Client: The target is a DUF4325 domain-containing protein from Fusobacterium, possibly just one domain of it: MLKIILIYLSLLQKEQLKKFFDEYTSDDFVFNKTKITVHLAKDYLGHDFVSRSLAKRILMNVEKFKIIVLDFENIDNIGQGFADEVFRVFKNKNPDITIVPVNMNEEIEFMINRAMKN
The starting binder is a nanobody: QVQLVESGGGMVQPGGSLRLSCAASGFTIQFYAMSWVRRAPGKGPEWVSTIDQFIGEPSYAESVEGRFTISRDNAKNTLYLQMNSLKPEDTALYYCAKHHYGQGGEYKIYWGQGTQVTVSS
Where do they meet?

Consultant: The structures and outcomes here are predictions, with no measured affinities behind them. Numbering runs sequentially along each chain, not by an antibody scheme.

The binder's CDR1 lies against the target helix bearing E109, I112, N113 and M116. CDR2 meets a nonpolar strand surface at target I67, V69 and V100. CDR3 reaches the target loops around E73 and N103 and, with framework W47, covers the helical stretch around target F21.

Client: How does Y107F, in the binder's CDR3, fare?

Consultant: It ranks about level with the start, which remains the working design. Y107 rests against target K18, while phenylalanine, lacking the hydroxyl, also reaches K14 and F21. Binder V37 gains contact with target L17, and binder Y101 a hydrogen bond to K18, yet these additions bring no clear advantage.

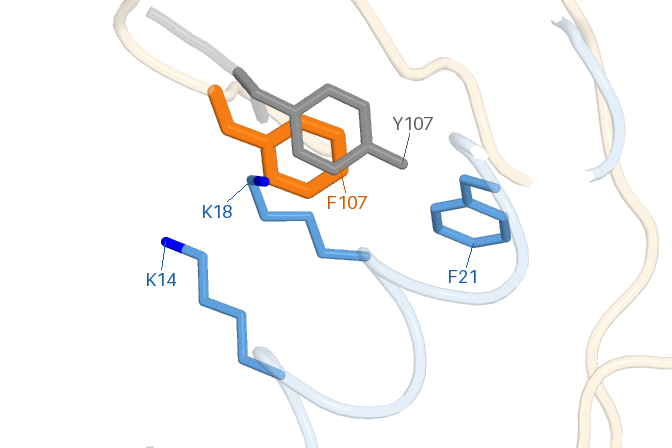
Y107F is shown with the old side chain in gray, the new one in orange, and target K14, K18 and F21 in blue. In every panel, a dashed line is a polar contact in that particular model; only those that persist from model to model count as bonds in the text.

Client: What about I55D in CDR2?

Consultant: It ranks higher and becomes the working design. Both side chains only graze target I67, and binder F54 loses its contact with target D27. A charged group may suit this lightly engaged position better than a hydrophobic one, but no new contact explains the gain.

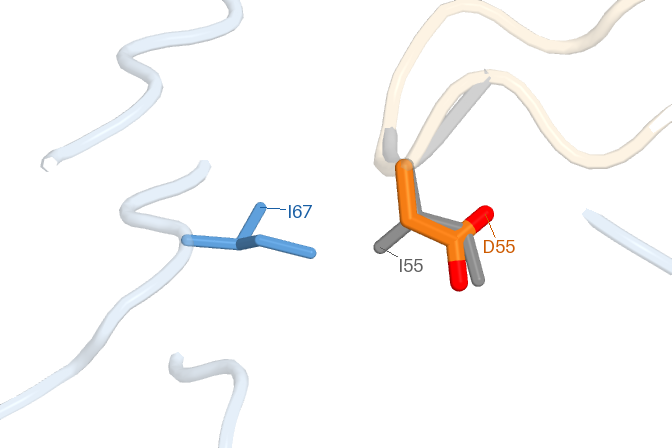
I55D is shown beside target I67.

Client: And H100Y in CDR3?

Consultant: That mutant scores far below the working design. H100 only brushes target M104 and E109, but with tyrosine the binder cannot be placed reliably. The larger ring may not fit, or histidine may help shape the loop.

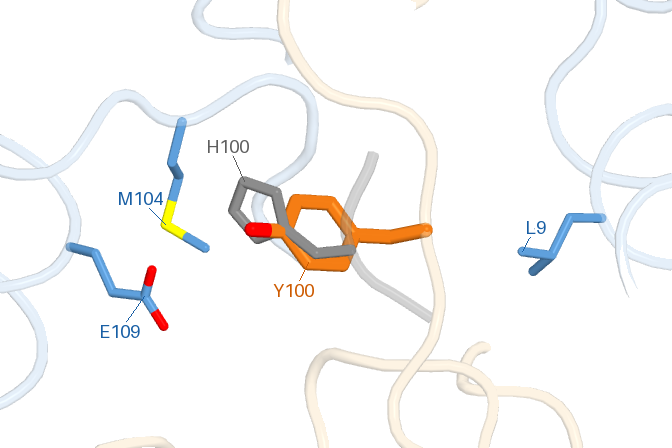
H100Y appears with target L9, M104 and E109.

Client: What does D55K do in CDR2?

Consultant: It is strongly disfavored by the calculation, so D55 stays. Lysine lies against target I67, which aspartate hardly reaches, and the binder shifts. With aspartate above both isoleucine and lysine, this position plausibly prefers a short or negative side chain to extra packing.

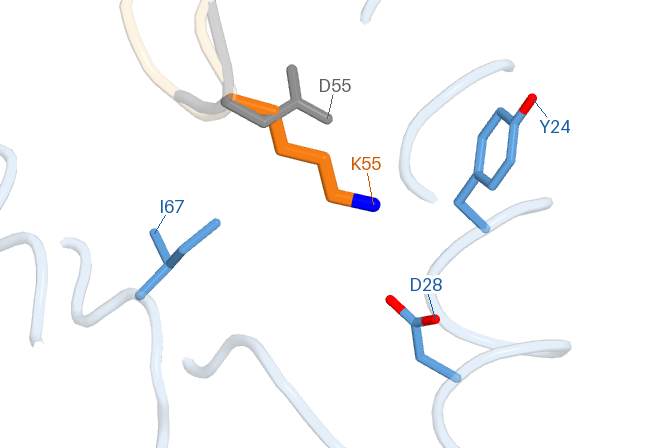
D55K is drawn with target Y24, D28 and I67.

Client: How does Y107F do with D55 present?

Consultant: Here it ranks far lower. In this working design, Y107 has no consistent partner on the target. F107 again meets target K14, K18 and F21, and the binder moves, with its Y101 touching and hydrogen bonding to K18 and its W111 reaching target L17. Those gains do not explain the drop, but the result shows that a mutation neutral in one background can be costly in another.

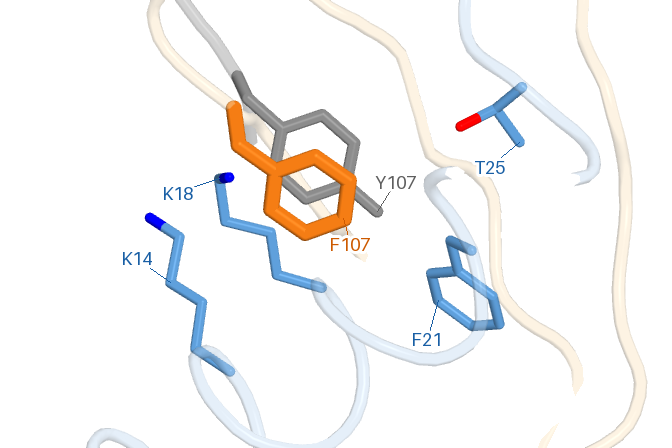
Y107F is shown among target K14, K18, F21 and T25.

Client: What happens with Q103S in CDR3?

Consultant: It is computed to be highly unfavorable. Q103 hydrogen bonds to the backbone of target F72, I75 and N103 and lies against E73 and N103. The serine mutant has no dependable placement. Glutamine's amide can both donate and accept hydrogen bonds, and serine is probably too short to bridge these loops.

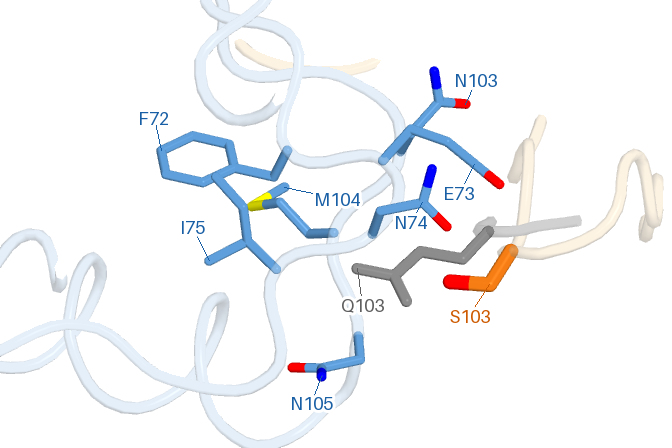
Q103S appears with target F72 through I75 and N103 through N105.

Client: And F31S in CDR1?

Consultant: It ranks far below the working design. F31 sits in a hydrophobic patch formed by target F87, P101, I112 and M116, and with serine the modelled complex becomes uncertain. A small polar side chain would presumably leave that patch uncovered.

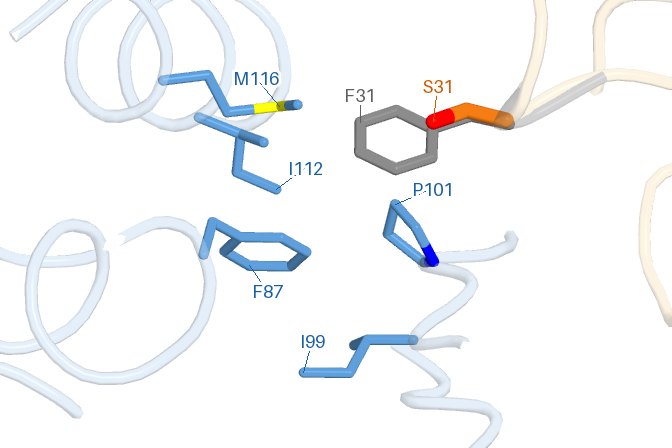
F31S is drawn with target F87, I99, P101, I112 and M116.

Client: How about A97F, at the base of CDR3?

Consultant: The calculation disfavors it heavily. A97 makes no lasting target contact, whereas phenylalanine reaches target F21 and the binder changes position. The added bulk may disturb the seating of the loop, outweighing an otherwise reasonable aromatic contact.

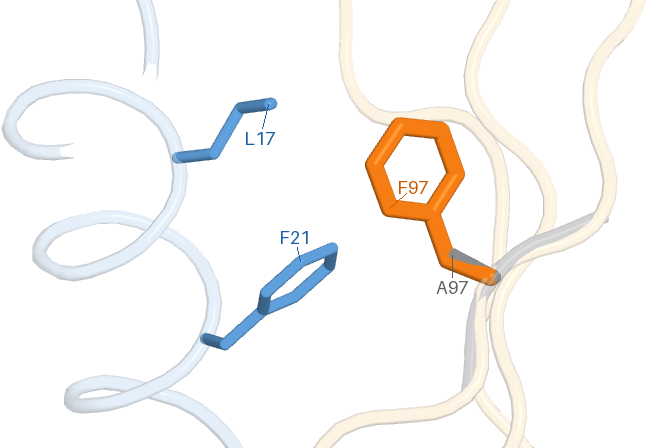
A97F is shown near target L17 and F21.

Client: What is the result for Y101P in CDR3?

Consultant: It scores far below the working design. Although Y101 hydrogen bonds to target D22 and T25 in the starting complex, here it only skims N103 and M104. Proline leaves the binder without a convincing placement, perhaps because it restricts the backbone and removes an amide hydrogen.

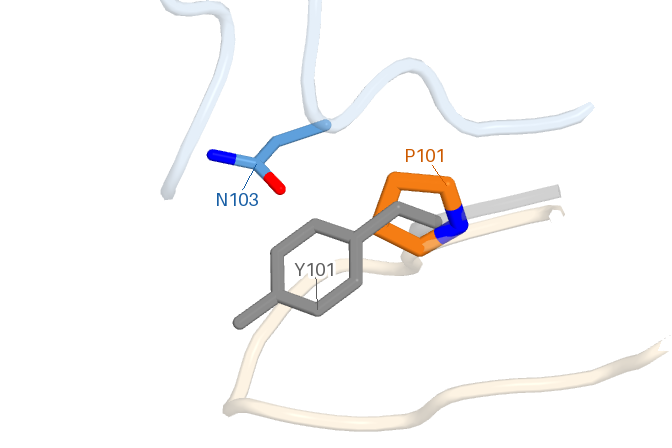
Y101P appears beside target N103.

Client: And F27Y in CDR1?

Consultant: That ranks lower. Either ring makes only glancing contact with target E109 and N113, so the interface offers no clear reason. The added hydroxyl might be awkward for the packing of CDR1 itself.

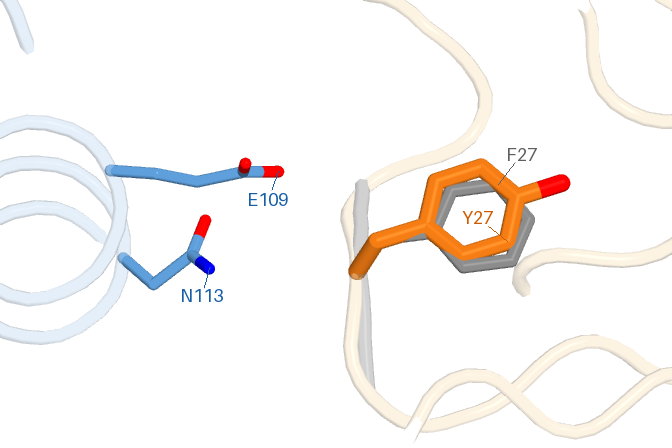
F27Y is drawn with target E109 and N113.

Client: Where does F54V, in CDR2, land?

Consultant: It ranks much lower. In the working design, F54 spreads across target K35, I67, V69 and V100, while the valine mutant yields no trustworthy arrangement. Valine is also hydrophobic, so this surface seems to need the reach and breadth of the ring.

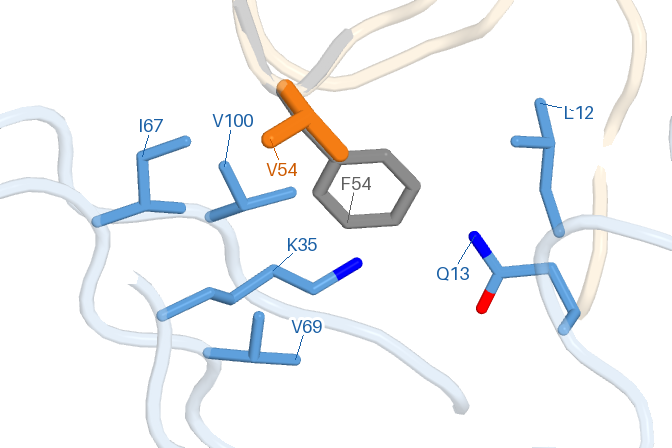
F54V is shown with target L12, Q13, K35, I67, V69 and V100.

Client: What about Q53S, next door?

Consultant: It is computed to be very unfavorable. Q53 leans on target V100, and with serine the binder's position is unresolved. Glutamine's methylene groups may provide nonpolar contact that serine cannot, though that alone hardly accounts for so large a loss.

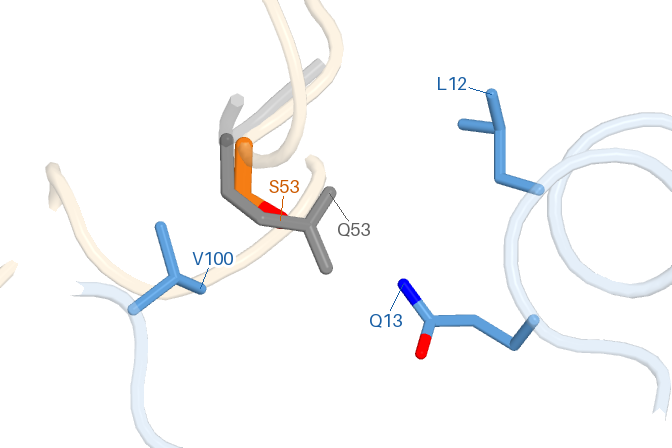
Q53S appears with target L12, Q13 and V100.

Client: How does Q103Y compare, in CDR3?

Consultant: It scores far below the working design. No reliable complex emerges to replace glutamine's hydrogen bonds to the backbone of target F72, I75 and N103. Since both a small and a large hydroxyl-bearing residue fare badly, the amide's length and geometry probably matter more than polarity alone.

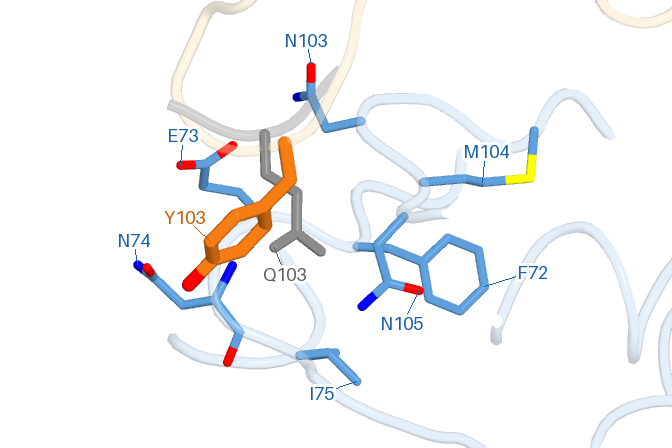
Q103Y is drawn with target F72 through I75 and N103 through N105.

Client: And Y101K, in the same loop?

Consultant: The calculation disfavors it. Lysine forms a hydrogen bond to target N103, where tyrosine only lightly meets N103 and M104. That bond may not repay the loss of a ring or the cost of drawing a charge out of water.

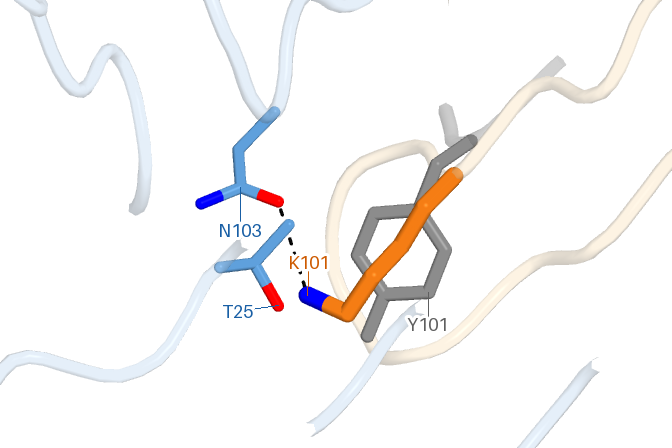
Y101K is shown near target T25 and N103.

Client: What does Y101H give?

Consultant: It ranks about the same, and the working design keeps Y101. The binder shifts, but histidine has the same faint contact with target N103 and M104. Taken with proline and lysine, this suggests that a flat aromatic ring suits the position.

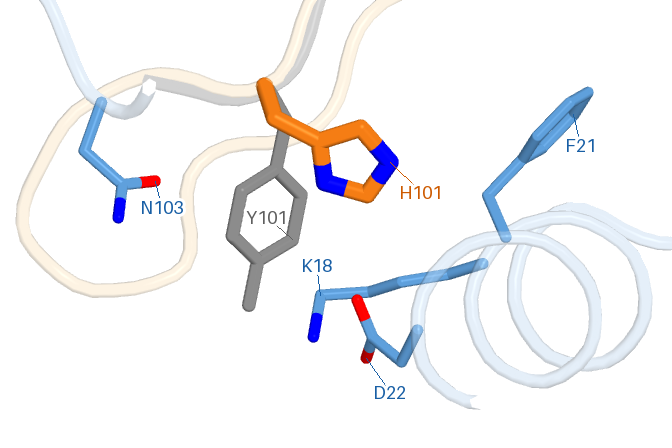
Y101H appears with target K18, F21, D22 and N103.

Client: How does T28Y fare in CDR1?

Consultant: It scores above the working design and is carried forward alongside I55D. Threonine hydrogen bonds to target N113 and touches M116, while tyrosine gives up that bond and lies against both. The binder resettles, bringing its F54 to target T25, its Y101 to K18 and its Q103 to N105. The benefit could come from broader coverage of the helix, from that resettling, or from both.

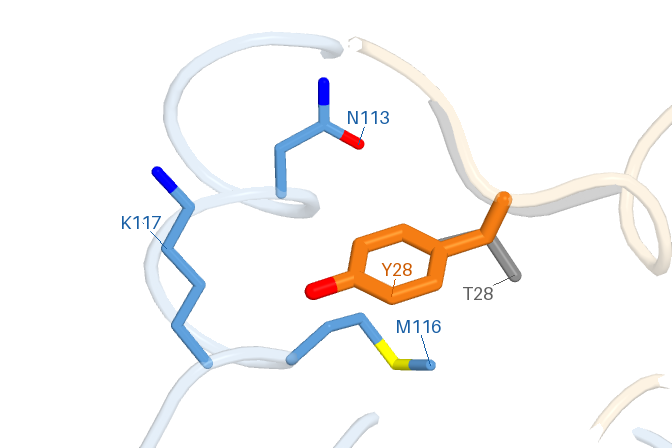
T28Y is drawn with target N113, M116 and K117.

Client: What about E57V in CDR2?

Consultant: It is computed to be roughly neutral and is not kept. E57 just grazes target Y24, valine has no regular partner, and binder F54 loses its contact with target T25. Glutamate apparently contributes little at this edge of the interface.

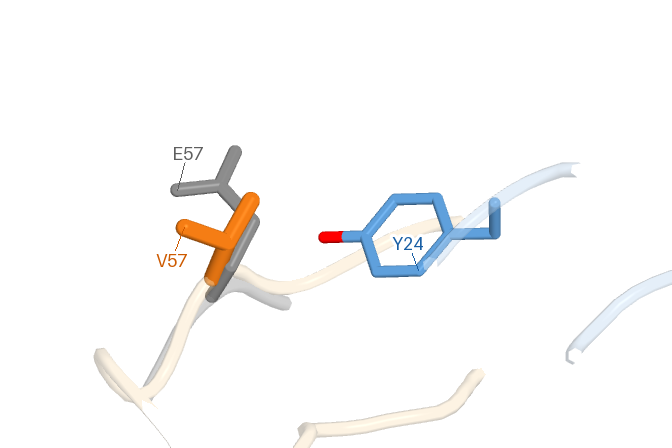
E57V is shown beside target Y24.

Client: And D52N, also in CDR2?

Consultant: It is favored by the calculation and joins the working design. Aspartate lightly touches target Y24, and asparagine brushes both Y24 and V30. As the binder shifts, its A33 meets target T25, its P45 meets S10 and its W47 meets F21. Meanwhile binder T50, F54 and Y107 lose contact with target F21, T25 and K14, respectively. Removing a charge while keeping nearly the same shape may let this face settle more comfortably.

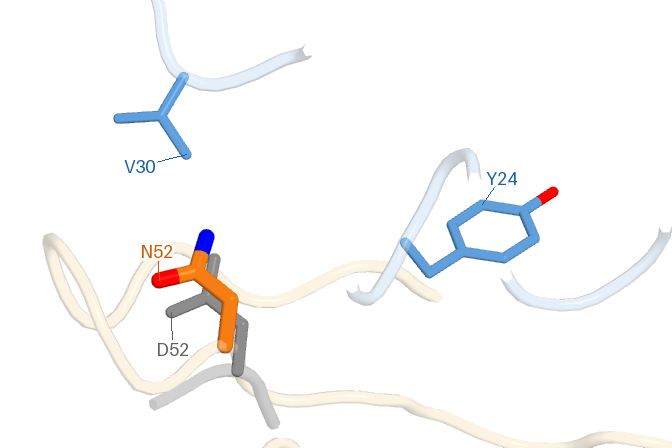
D52N appears with target Y24 and V30.

Client: What happens with F27L in CDR1?

Consultant: It scores about level with the working design, so F27 stays. Phenylalanine hardly reaches target E109, and leucine has no persistent contact. With leucine tolerated here and tyrosine disfavored earlier, the position may mainly need a nonpolar side chain to support the loop.

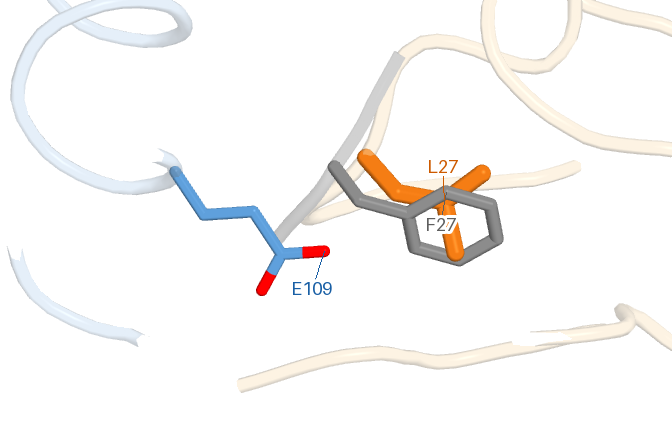
F27L is drawn beside target E109.

Client: Which design ranks highest overall?

Consultant: The T28Y/D52N/I55D mutant, which ranks far above the start and has a confidently predicted interface: QVQLVESGGGMVQPGGSLRLSCAASGFYIQFYAMSWVRRAPGKGPEWVSTINQFDGEPSYAESVEGRFTISRDNAKNTLYLQMNSLKPEDTALYYCAKHHYGQGGEYKIYWGQGTQVTVSS

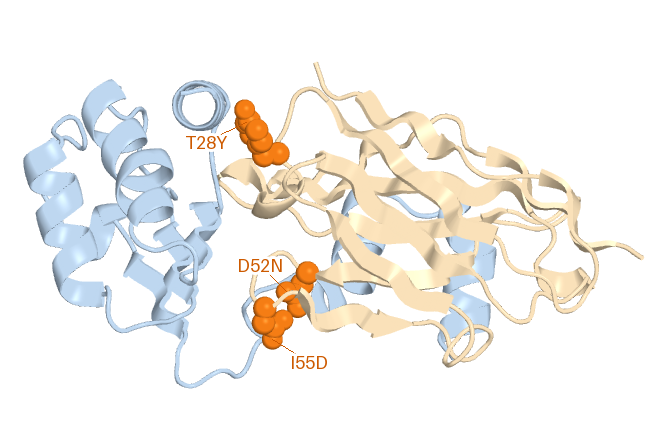
The whole complex is shown with the target in pale blue, the binder in pale orange, and the side chains changed by T28Y/D52N/I55D as orange spheres.

Client: So what does this target want from a binder?

Consultant: The predictions favor aromatic rings on its hydrophobic patches, with binder F31 against target F87, P101, I112 and M116, and binder F54 over the surface around V69 and V100. They favor glutamine at binder 103, hydrogen bonding to the target's loop backbone, and at 53, resting on target V100. Shrinking any of these is computed to be very costly.

Around that core, they favor tyrosine at binder 28 against target N113 and M116, a neutral amide at 52, and aspartate at 55, which ends up against target V30. Binder 101 appears to suit a ring, and in the top design its tyrosine hydrogen bonds to target D22 and T25. Binder W47 covers target F20, F21 and Y24, while binder K98 forms a salt bridge and Y32 a hydrogen bond with target E109, although no mutant tests those residues.

On the binder, the predictions argue against lysine at 55 or 101, proline at 101, tyrosine at 27 or 103, and added bulk at 97 or 100. They also favor keeping Y107 once D55 is present. Extra contacts alone are a poor guide, since several mutants gain them and still rank lower.